A binding site that mixes greasy side chains, charged groups and exposed backbone poses a problem of sorting: a partner must cover the nonpolar surface without leaving polar groups buried and unpaired. Our example is a protein-tyrosine-phosphatase from Actinomyces, faced by a 63-residue minibinder that meets it with two helices and a connecting loop. Every structure and binding outcome here is an in silico prediction, a model's judgement rather than a measurement.

Target: MSYLSLLPAFERLPYRVVMVCTGNICRSAMAQIVLAQRLRELGVSEVEVSSAGVSNEEQGNPIDYRAARLLREQGYKSNDISTHRAAQITDTQLRHADLLLAMTASHQRELIRRAQKLGVDPGRVQLYRIYDPHCREQVEAAWQGQGSLTGLNVPDPWYGDEDDFRDTLDVVERVSEVLAKNLAQLVEVQEP

Starting binder: GMTAEEQRAEVEREYRRQREAIIDEFVGGDDSDDDPLAEALLQLLLAEISALQQVDRDDAAAR

Predicted structure:
Amino acid sequence: MSYLSLLPAFERLPYRVVMVCTGNICRSAMAQIVLAQRLRELGVSEVEVSSAGVSNEEQGNPIDYRAARLLREQGYKSNDISTHRAAQITDTQLRHADLLLAMTASHQRELIRRAQKLGVDPGRVQLYRIYDPHCREQVEAAWQGQGSLTGLNVPDPWYGDEDDFRDTLDVVERVSEVLAKNLAQLVEVQEP
Amino acid sequence: GMTAEEQRAEVEREYRRQREAIIDEFVGGDDSDDDPLAEALLQLLLAEISALQQVDRDDAAAR
């Protein structure tokens, strides 16, 4: 299984990726900021990265201060961090995204219910951690019907401490490295 | 005969139909650690990728 082959096909640029969690102040916000940074480092401008929540409970709120502090410690752009505002996913985002990445199976199910109502192919909604190299054996076992997806959720750090936020960032950095490299390859124009 | 592009589109339509059928079978919430819907959709995704790769191999062999 190659990570490139997991990425849905697209009809037009920019390729639109949306990371989704519950409130869009921790997991999906960190995922957006990290992936955008990796794409800039690779010089990729053909991918549009955004994030959203399944809920509007944090609508308009900034990123969680614990996530912000950790991102700044690791050198992510302060402007990306300070300008983030939580938003519930919109019908427009669902219709136009080439790929939606759900932080958990529960998020995936909710997005799929909404995608069906809008006539959007639910195959565009995937679990975020299928791109985590640390989960590769588990993903391959599940493909062969020999395992479960236990451990493919990104745990909610909200009720945790600094170590929980560091664990979340570790997952996000691993997945973002894979995504950025493979998205760069996907959108690259091959010369004749 | 269908072109490779037409064959890819047919695979994509068939797997979309299968995903929608699987989703219609599942009702209510499941434990996210053991969610059979997420597993079924992953298996369909990987089967679709395999089918699309076969189209590509057949096209390459025909050239």

Each round modifies the incumbent, the best design so far. Substituted residues always belong to the binder, and the partners they touch belong to the target.

Round 1 is R16->E/D34->S/I49->D. R16 hydrogen-bonds to the backbone of target G119 and rests on D121, D34 grazes S148 and T150, and I49 packs against S5 and L6. With these installed, the binder is predicted to be far inferior. No reliable pose emerges. One new carboxylate would face an aspartate and another a leucine, and either could be costly.

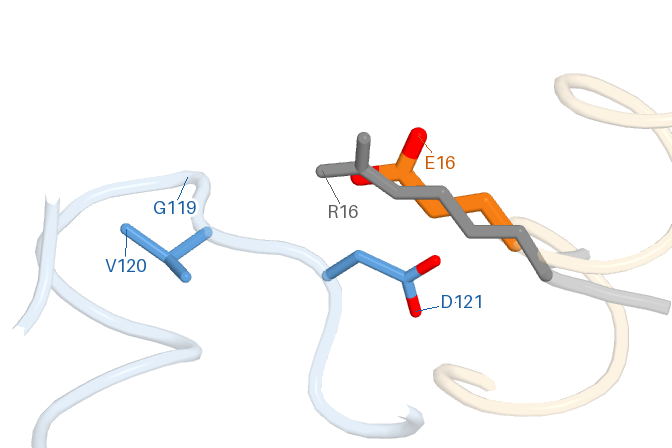
R16->E beside target G119, V120 and D121, with the old side chain gray, the new one orange and the target's residues blue. In every panel, a dashed line is a polar contact in that particular model; some don't hold up in repeat predictions, and the text doesn't count them.

Round 2 examines L37->G/E39->G/L46->E. L37 lies against target R109, E39 against L149, and L46 against M1 and W143. Predicted binding is essentially unaffected, and the incumbent stays. The glycines make little or no contact, while E46 keeps only W143. New packing of binder L42 on A142 and W143 may help compensate.

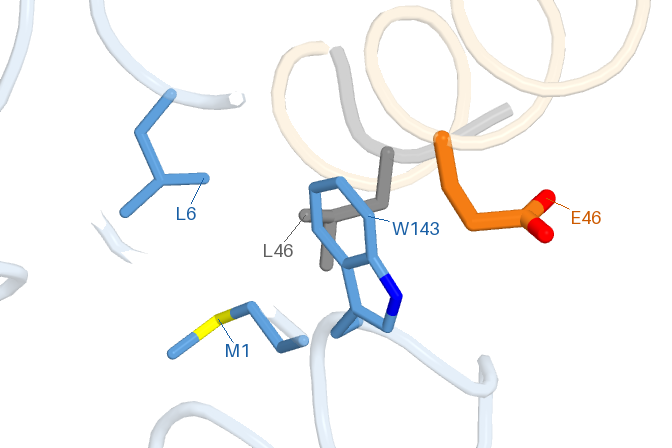
L46->E with target M1, L6 and W143.

Round 3 brings E12->D/D33->E/A38->L. E12 has no regular partner, D33 brushes target T150 and N153, and A38 lightly touches A105, Q108, L127 and L149. Predicted affinity afterward: sharply reduced, with no dependable pose. An alanine with so many near neighbors may leave no room for leucine.

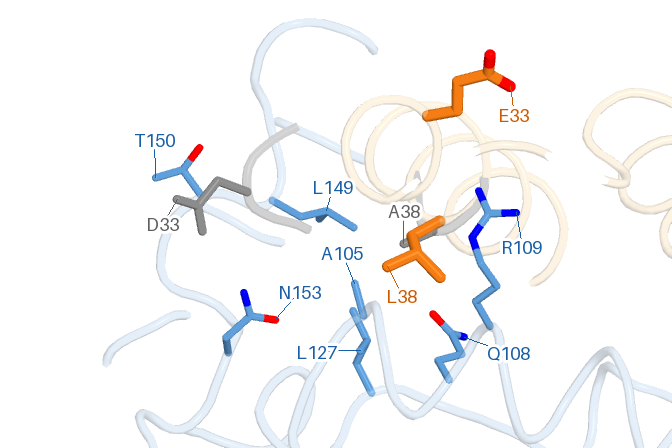
A38->L and D33->E laid onto the earlier design's pose, near target A105, Q108, R109, L127, L149, T150 and N153.

Round 4 tries R16->K/R19->L/L42->V. R16 holds target G119 and D121, R19 forms a salt bridge with D121 and touches G123, and L42 covers V139 and L149. The variant shows poorer modelled binding. K16 disengages, L19 touches only P122, and V42 keeps only L149. Abandoning D121 and shortening a hydrophobic contact are both plausible costs.

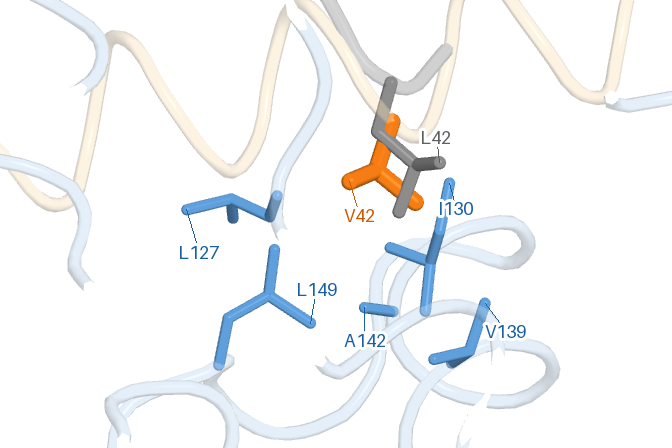
L42->V with target L127, I130, V139, A142 and L149.

Round 5 is L37->M/E39->L/Q43->R. L37 meets target R109, E39 meets L149, and Q43 hydrogen-bonds to the A142 backbone while leaning on W143. With these in place, the binder is predicted to be superior, and it becomes the incumbent. M37 retains R109, L39 spans A142 and L149, and R43 keeps the hydrogen bond and packs on A142. Leucine probably suits this nonpolar patch better than glutamate, although the three substitutions share the credit.

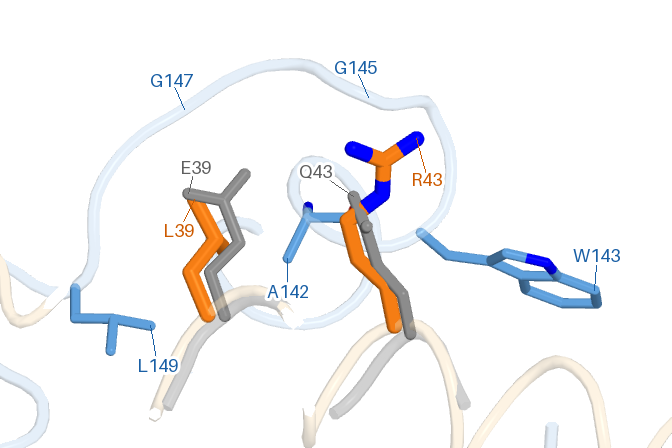
E39->L and Q43->R with target A142, W143, G145, G147 and L149.

Round 6 considers D24->K/M37->F/L39->Y/L41->E. D24 and L41 only skim target Q116 and I112 respectively, M37 rests on R109, and L39 on A142 and L149. Computed binding is greatly diminished. Yet F37 adds I112, and Y39 adds packing and hydrogen bonds to the G145 and Q146 backbone. Placing the charge of E41 beside I112 may outweigh these gains, and binder D33 also loses a hydrogen bond to target N153.

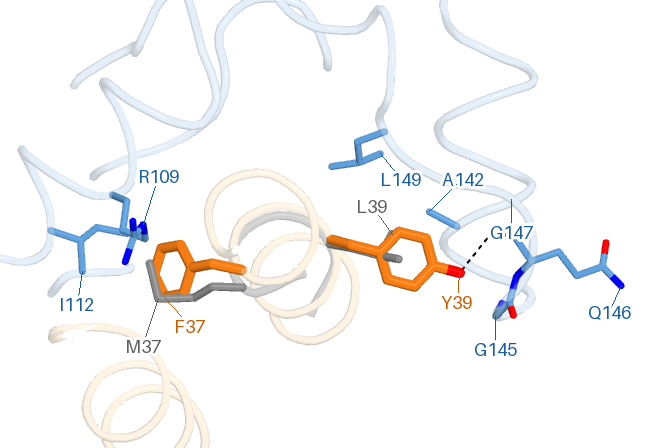
L39->Y and M37->F with target R109, I112, A142, G145, Q146, G147 and L149.

Round 7 introduces G29->Y/D33->H/A38->I/Q53->K. D33 hydrogen-bonds to target N153. The others make glancing contact: G29 with R109, A38 with its four neighbors, and Q53 with M1 and S5. Expected affinity: much reduced, and the model cannot settle on a pose. Positions 33 and 38 again change together, so crowding and a lost hydrogen bond cannot be told apart.

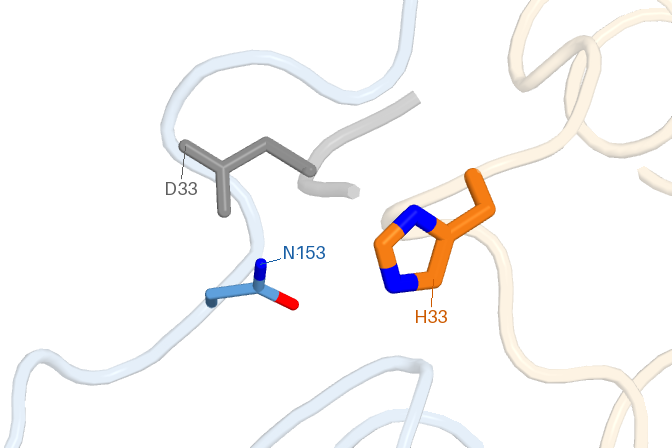
D33->H laid onto the earlier design's pose, beside target N153.

Round 8 is R16->Q/L41->I/R43->I. R16 engages target G119 and D121, L41 grazes I112, and R43 bonds to the A142 backbone. This variant shows far poorer predicted binding. Q16 merely rests on D121, I41 stays peripheral, and I43 just brushes W143. Two hydrogen bonds to target backbone disappear, a likely cost, and isoleucine's side chain cannot supply one.

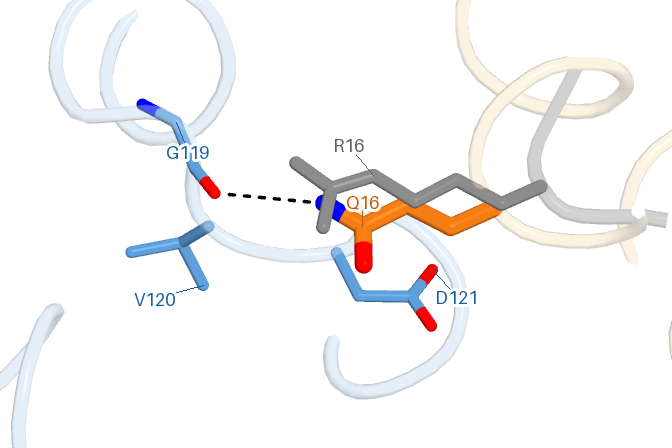
R16->Q with target G119, V120 and D121.

Round 9 tests V11->I/F26->Y/M37->F. V11 has no partner, while F26 reaches target R109 through a backbone hydrogen bond and M37 packs on it. With these installed, the binder is expected to be inferior. I11 and Y26 make no steady contact, and F37 touches R109 and I112. Phenylalanine at 37 has now accompanied two losses, hinting that a rigid ring fits less well than flexible methionine.

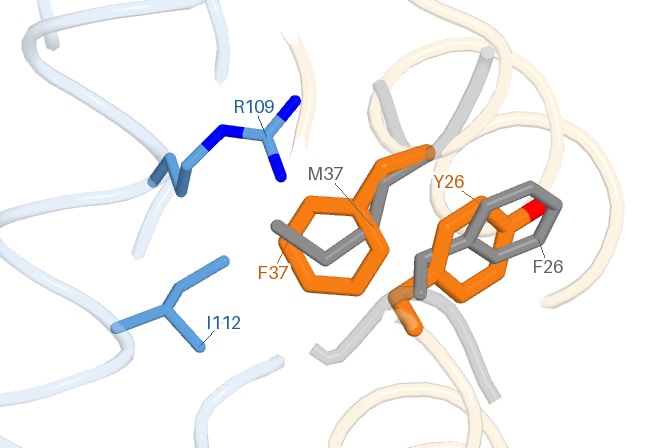
M37->F and F26->Y with target R109 and I112.

Round 10 examines I23->K/D30->W/L42->F. I23 packs against target I112, Q116 and P122, D30 skims R109, and L42 sits loosely among I130, A142, L149 and L152. Modelled binding is severely diminished. W30 reaches T104, S106 and H107, and F42 packs broadly from I130 to L149, but K23 loses all its partners. Giving up that largely hydrophobic contact may cost more than the rings recover.

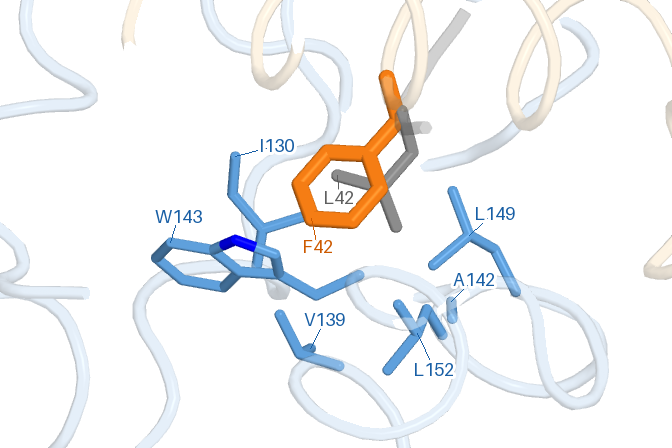
L42->F with target I130, V139, A142, W143, L149 and L152.

Round 11 brings R16->K/S32->T/E48->Y. Only R16 has partners, target G119 and D121. Predicted affinity: improved, making this the incumbent. None of the new side chains holds the target steadily, so their contacts do not explain the gain. Elsewhere, binder V27 picks up backbone hydrogen bonds to target R109 and R113, suggesting a small shift in seating. Evidently R16 is dispensable.

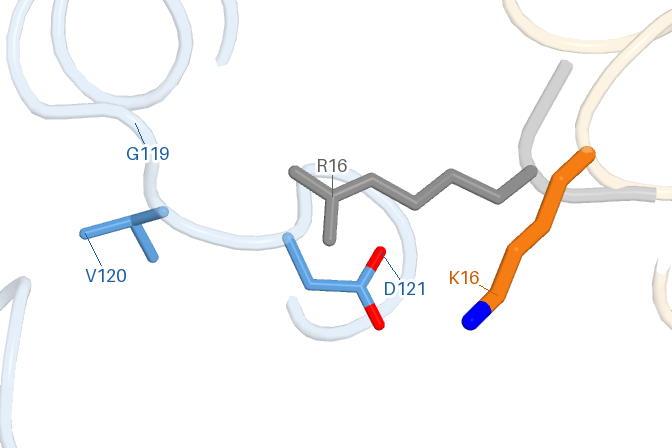
R16->K with target G119, V120 and D121.

Round 12 is D33->E/A38->L/L42->A. D33 brushes target L149, T150 and N153, A38 remains close to A105 and L127, and L42 packs on I130 and A142. The variant shows far poorer computed binding and no trustworthy pose. It repeats two substitutions from round 3, and shrinking residue 42 offers no rescue, perhaps opening a cavity instead.

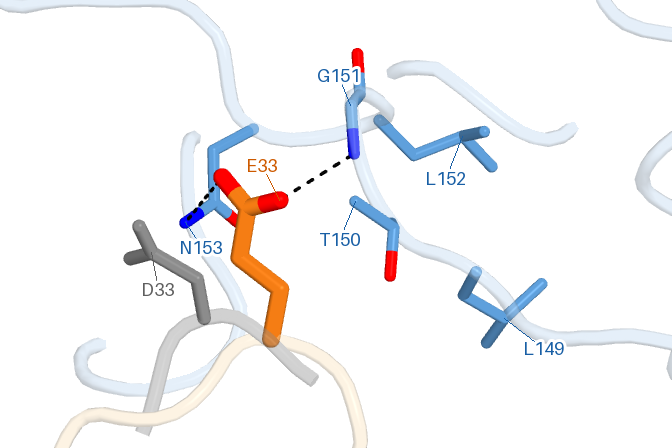
D33->E with target L149, T150, G151, L152 and N153.

Round 13 tries L39->M/L46->I/S50->G. L39 covers target A142 and L149, while L46 and S50 lie on W143. With these substitutions, the binder is predicted to be inferior. M39 adds S148 and I46 adds M1, but G50 loses the tryptophan. Glycine and beta-branched isoleucine also favor helix less than the residues they replace, which may contribute.

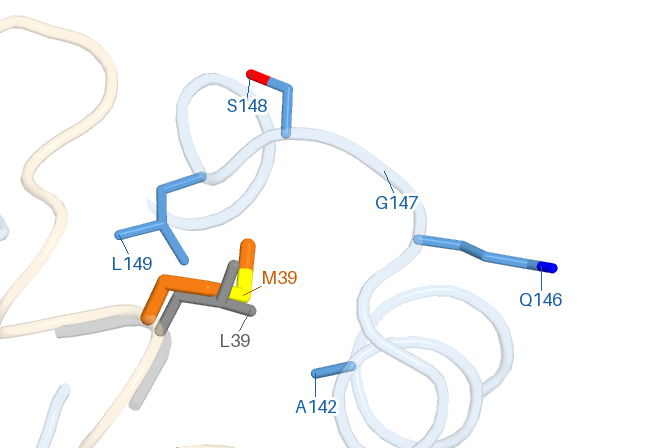
L39->M with target A142, Q146, G147, S148 and L149.

Round 14 considers D31->S/D35->Y/M37->L/A38->V. D31 and D35 both form salt bridges with target R109 and touch S106 and A105 respectively. M37 packs on R109, and A38 lightly meets its usual neighbors. Predicted binding is greatly diminished, with no credible pose. Removing two counter-charges to the arginine is a likely cause, as is enlarging residue 38, now without any change at 33.

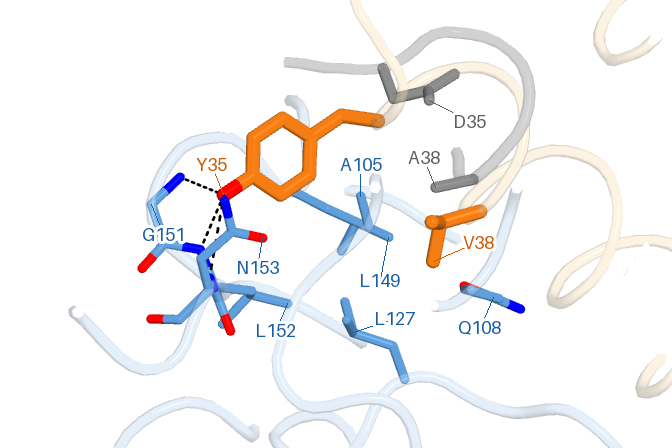
D35->Y and A38->V with target A105, Q108, L127, L149, G151, L152 and N153.

Round 15 introduces F26->Y/G28->N/P36->L/S50->A. F26 has its backbone hydrogen bond to target R109, G28 grazes R109, P36 has no partner, and S50 lies on W143. Expected affinity: improved, and all four are carried forward. Y26 keeps the hydrogen bond, N28 makes one to Q116, A50 stays on W143, and L36 touches nothing steadily. The new polar contact may help, as may helix-friendly leucine and alanine. Y26 also appeared in round 9's loss, so its own worth is unclear.

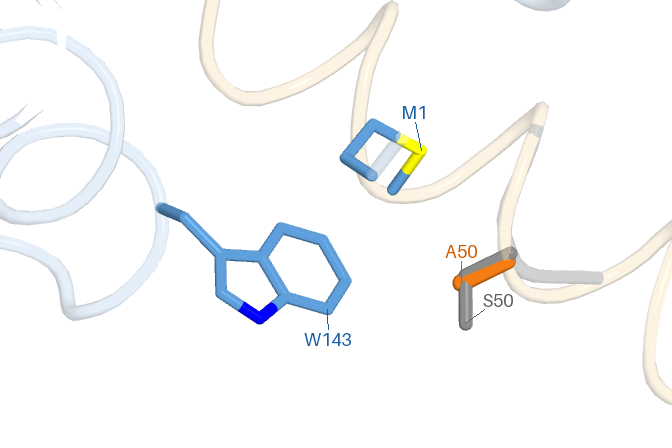
S50->A with target M1 and W143.

Round 16 is E5->D/E12->K/R19->Q. The glutamates have no partners, while R19 pairs with target D121 and packs on P122 and G123. The variant shows practically unchanged predicted binding and is not kept. Q19 retains only P122, but binder K16 takes over the salt bridge to D121, which probably offsets the loss.

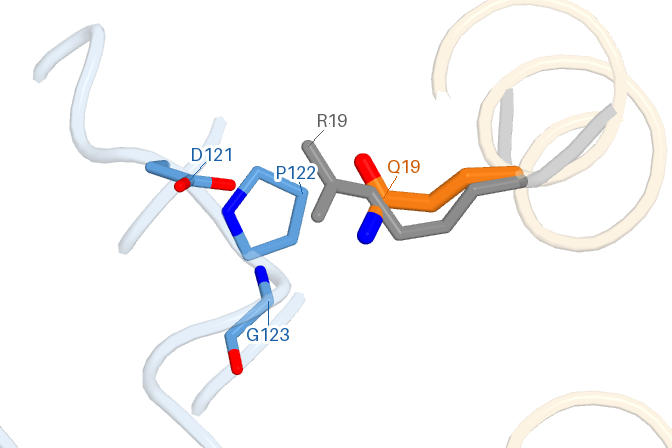
R19->Q with target D121, P122 and G123.

Round 17 tests V27->E/M37->D/I49->L. V27 touches target R109 and R113, M37 packs on Q108 and R109, and I49 on M1, S5 and L6. With these installed, the binder is predicted to be far inferior, lacking any convincing pose. Acids near arginines look attractive, but these positions may depend on nonpolar contact with the arginine stems. The new shape at 49 could also matter.

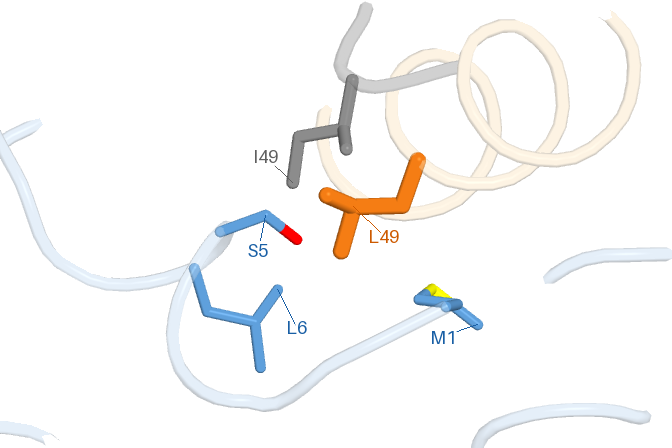
I49->L with target M1, S5 and L6.

The best design is therefore that of round 15, combining the substitutions of rounds 5, 11 and 15. It is predicted to bind far better than the start, with a confidently modelled interface.

Final binder: GMTAEEQRAEVEREYKRQREAIIDEYVNGDDTDDDLMALALLRLLLAYIAALQQVDRDDAAAR

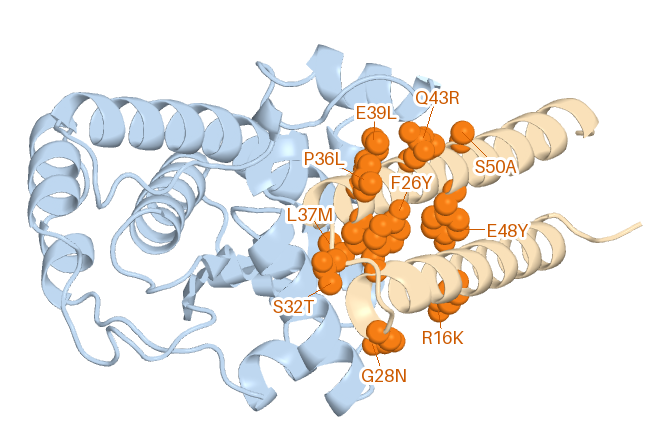
The final complex, with the target pale blue, the binder pale orange and side chains that differ from the start as orange spheres.

What does this target want? Since substitutions always came in groups, each preference is an inference. On the binder's second helix, the predictions favor a mostly aliphatic face: small A38 against target A105 and L127, L39 on A142 and L149, L42 among I130, V139 and A142, and L46, I49 and A50 over the M1, L6 and W143 surface. Binder position 43 seems to need a donor for the target's A142 backbone.

Around target R109, they favor acids such as binder D34 alongside nonpolar V27 and flexible M37. On the first helix, they favor hydrophobic I23 against target I112 and P122, a hydrogen-bonding N28 for Q116, and a cation at 19 or 16 for D121.

They disfavor enlarging binder residue 38, resizing 42, putting rings at 37 or 39, stripping the acids around target R109, and placing charge at binder positions 23, 41 or 49. Extra contacts alone are a poor guide, since several variants gain them and are still predicted to bind worse.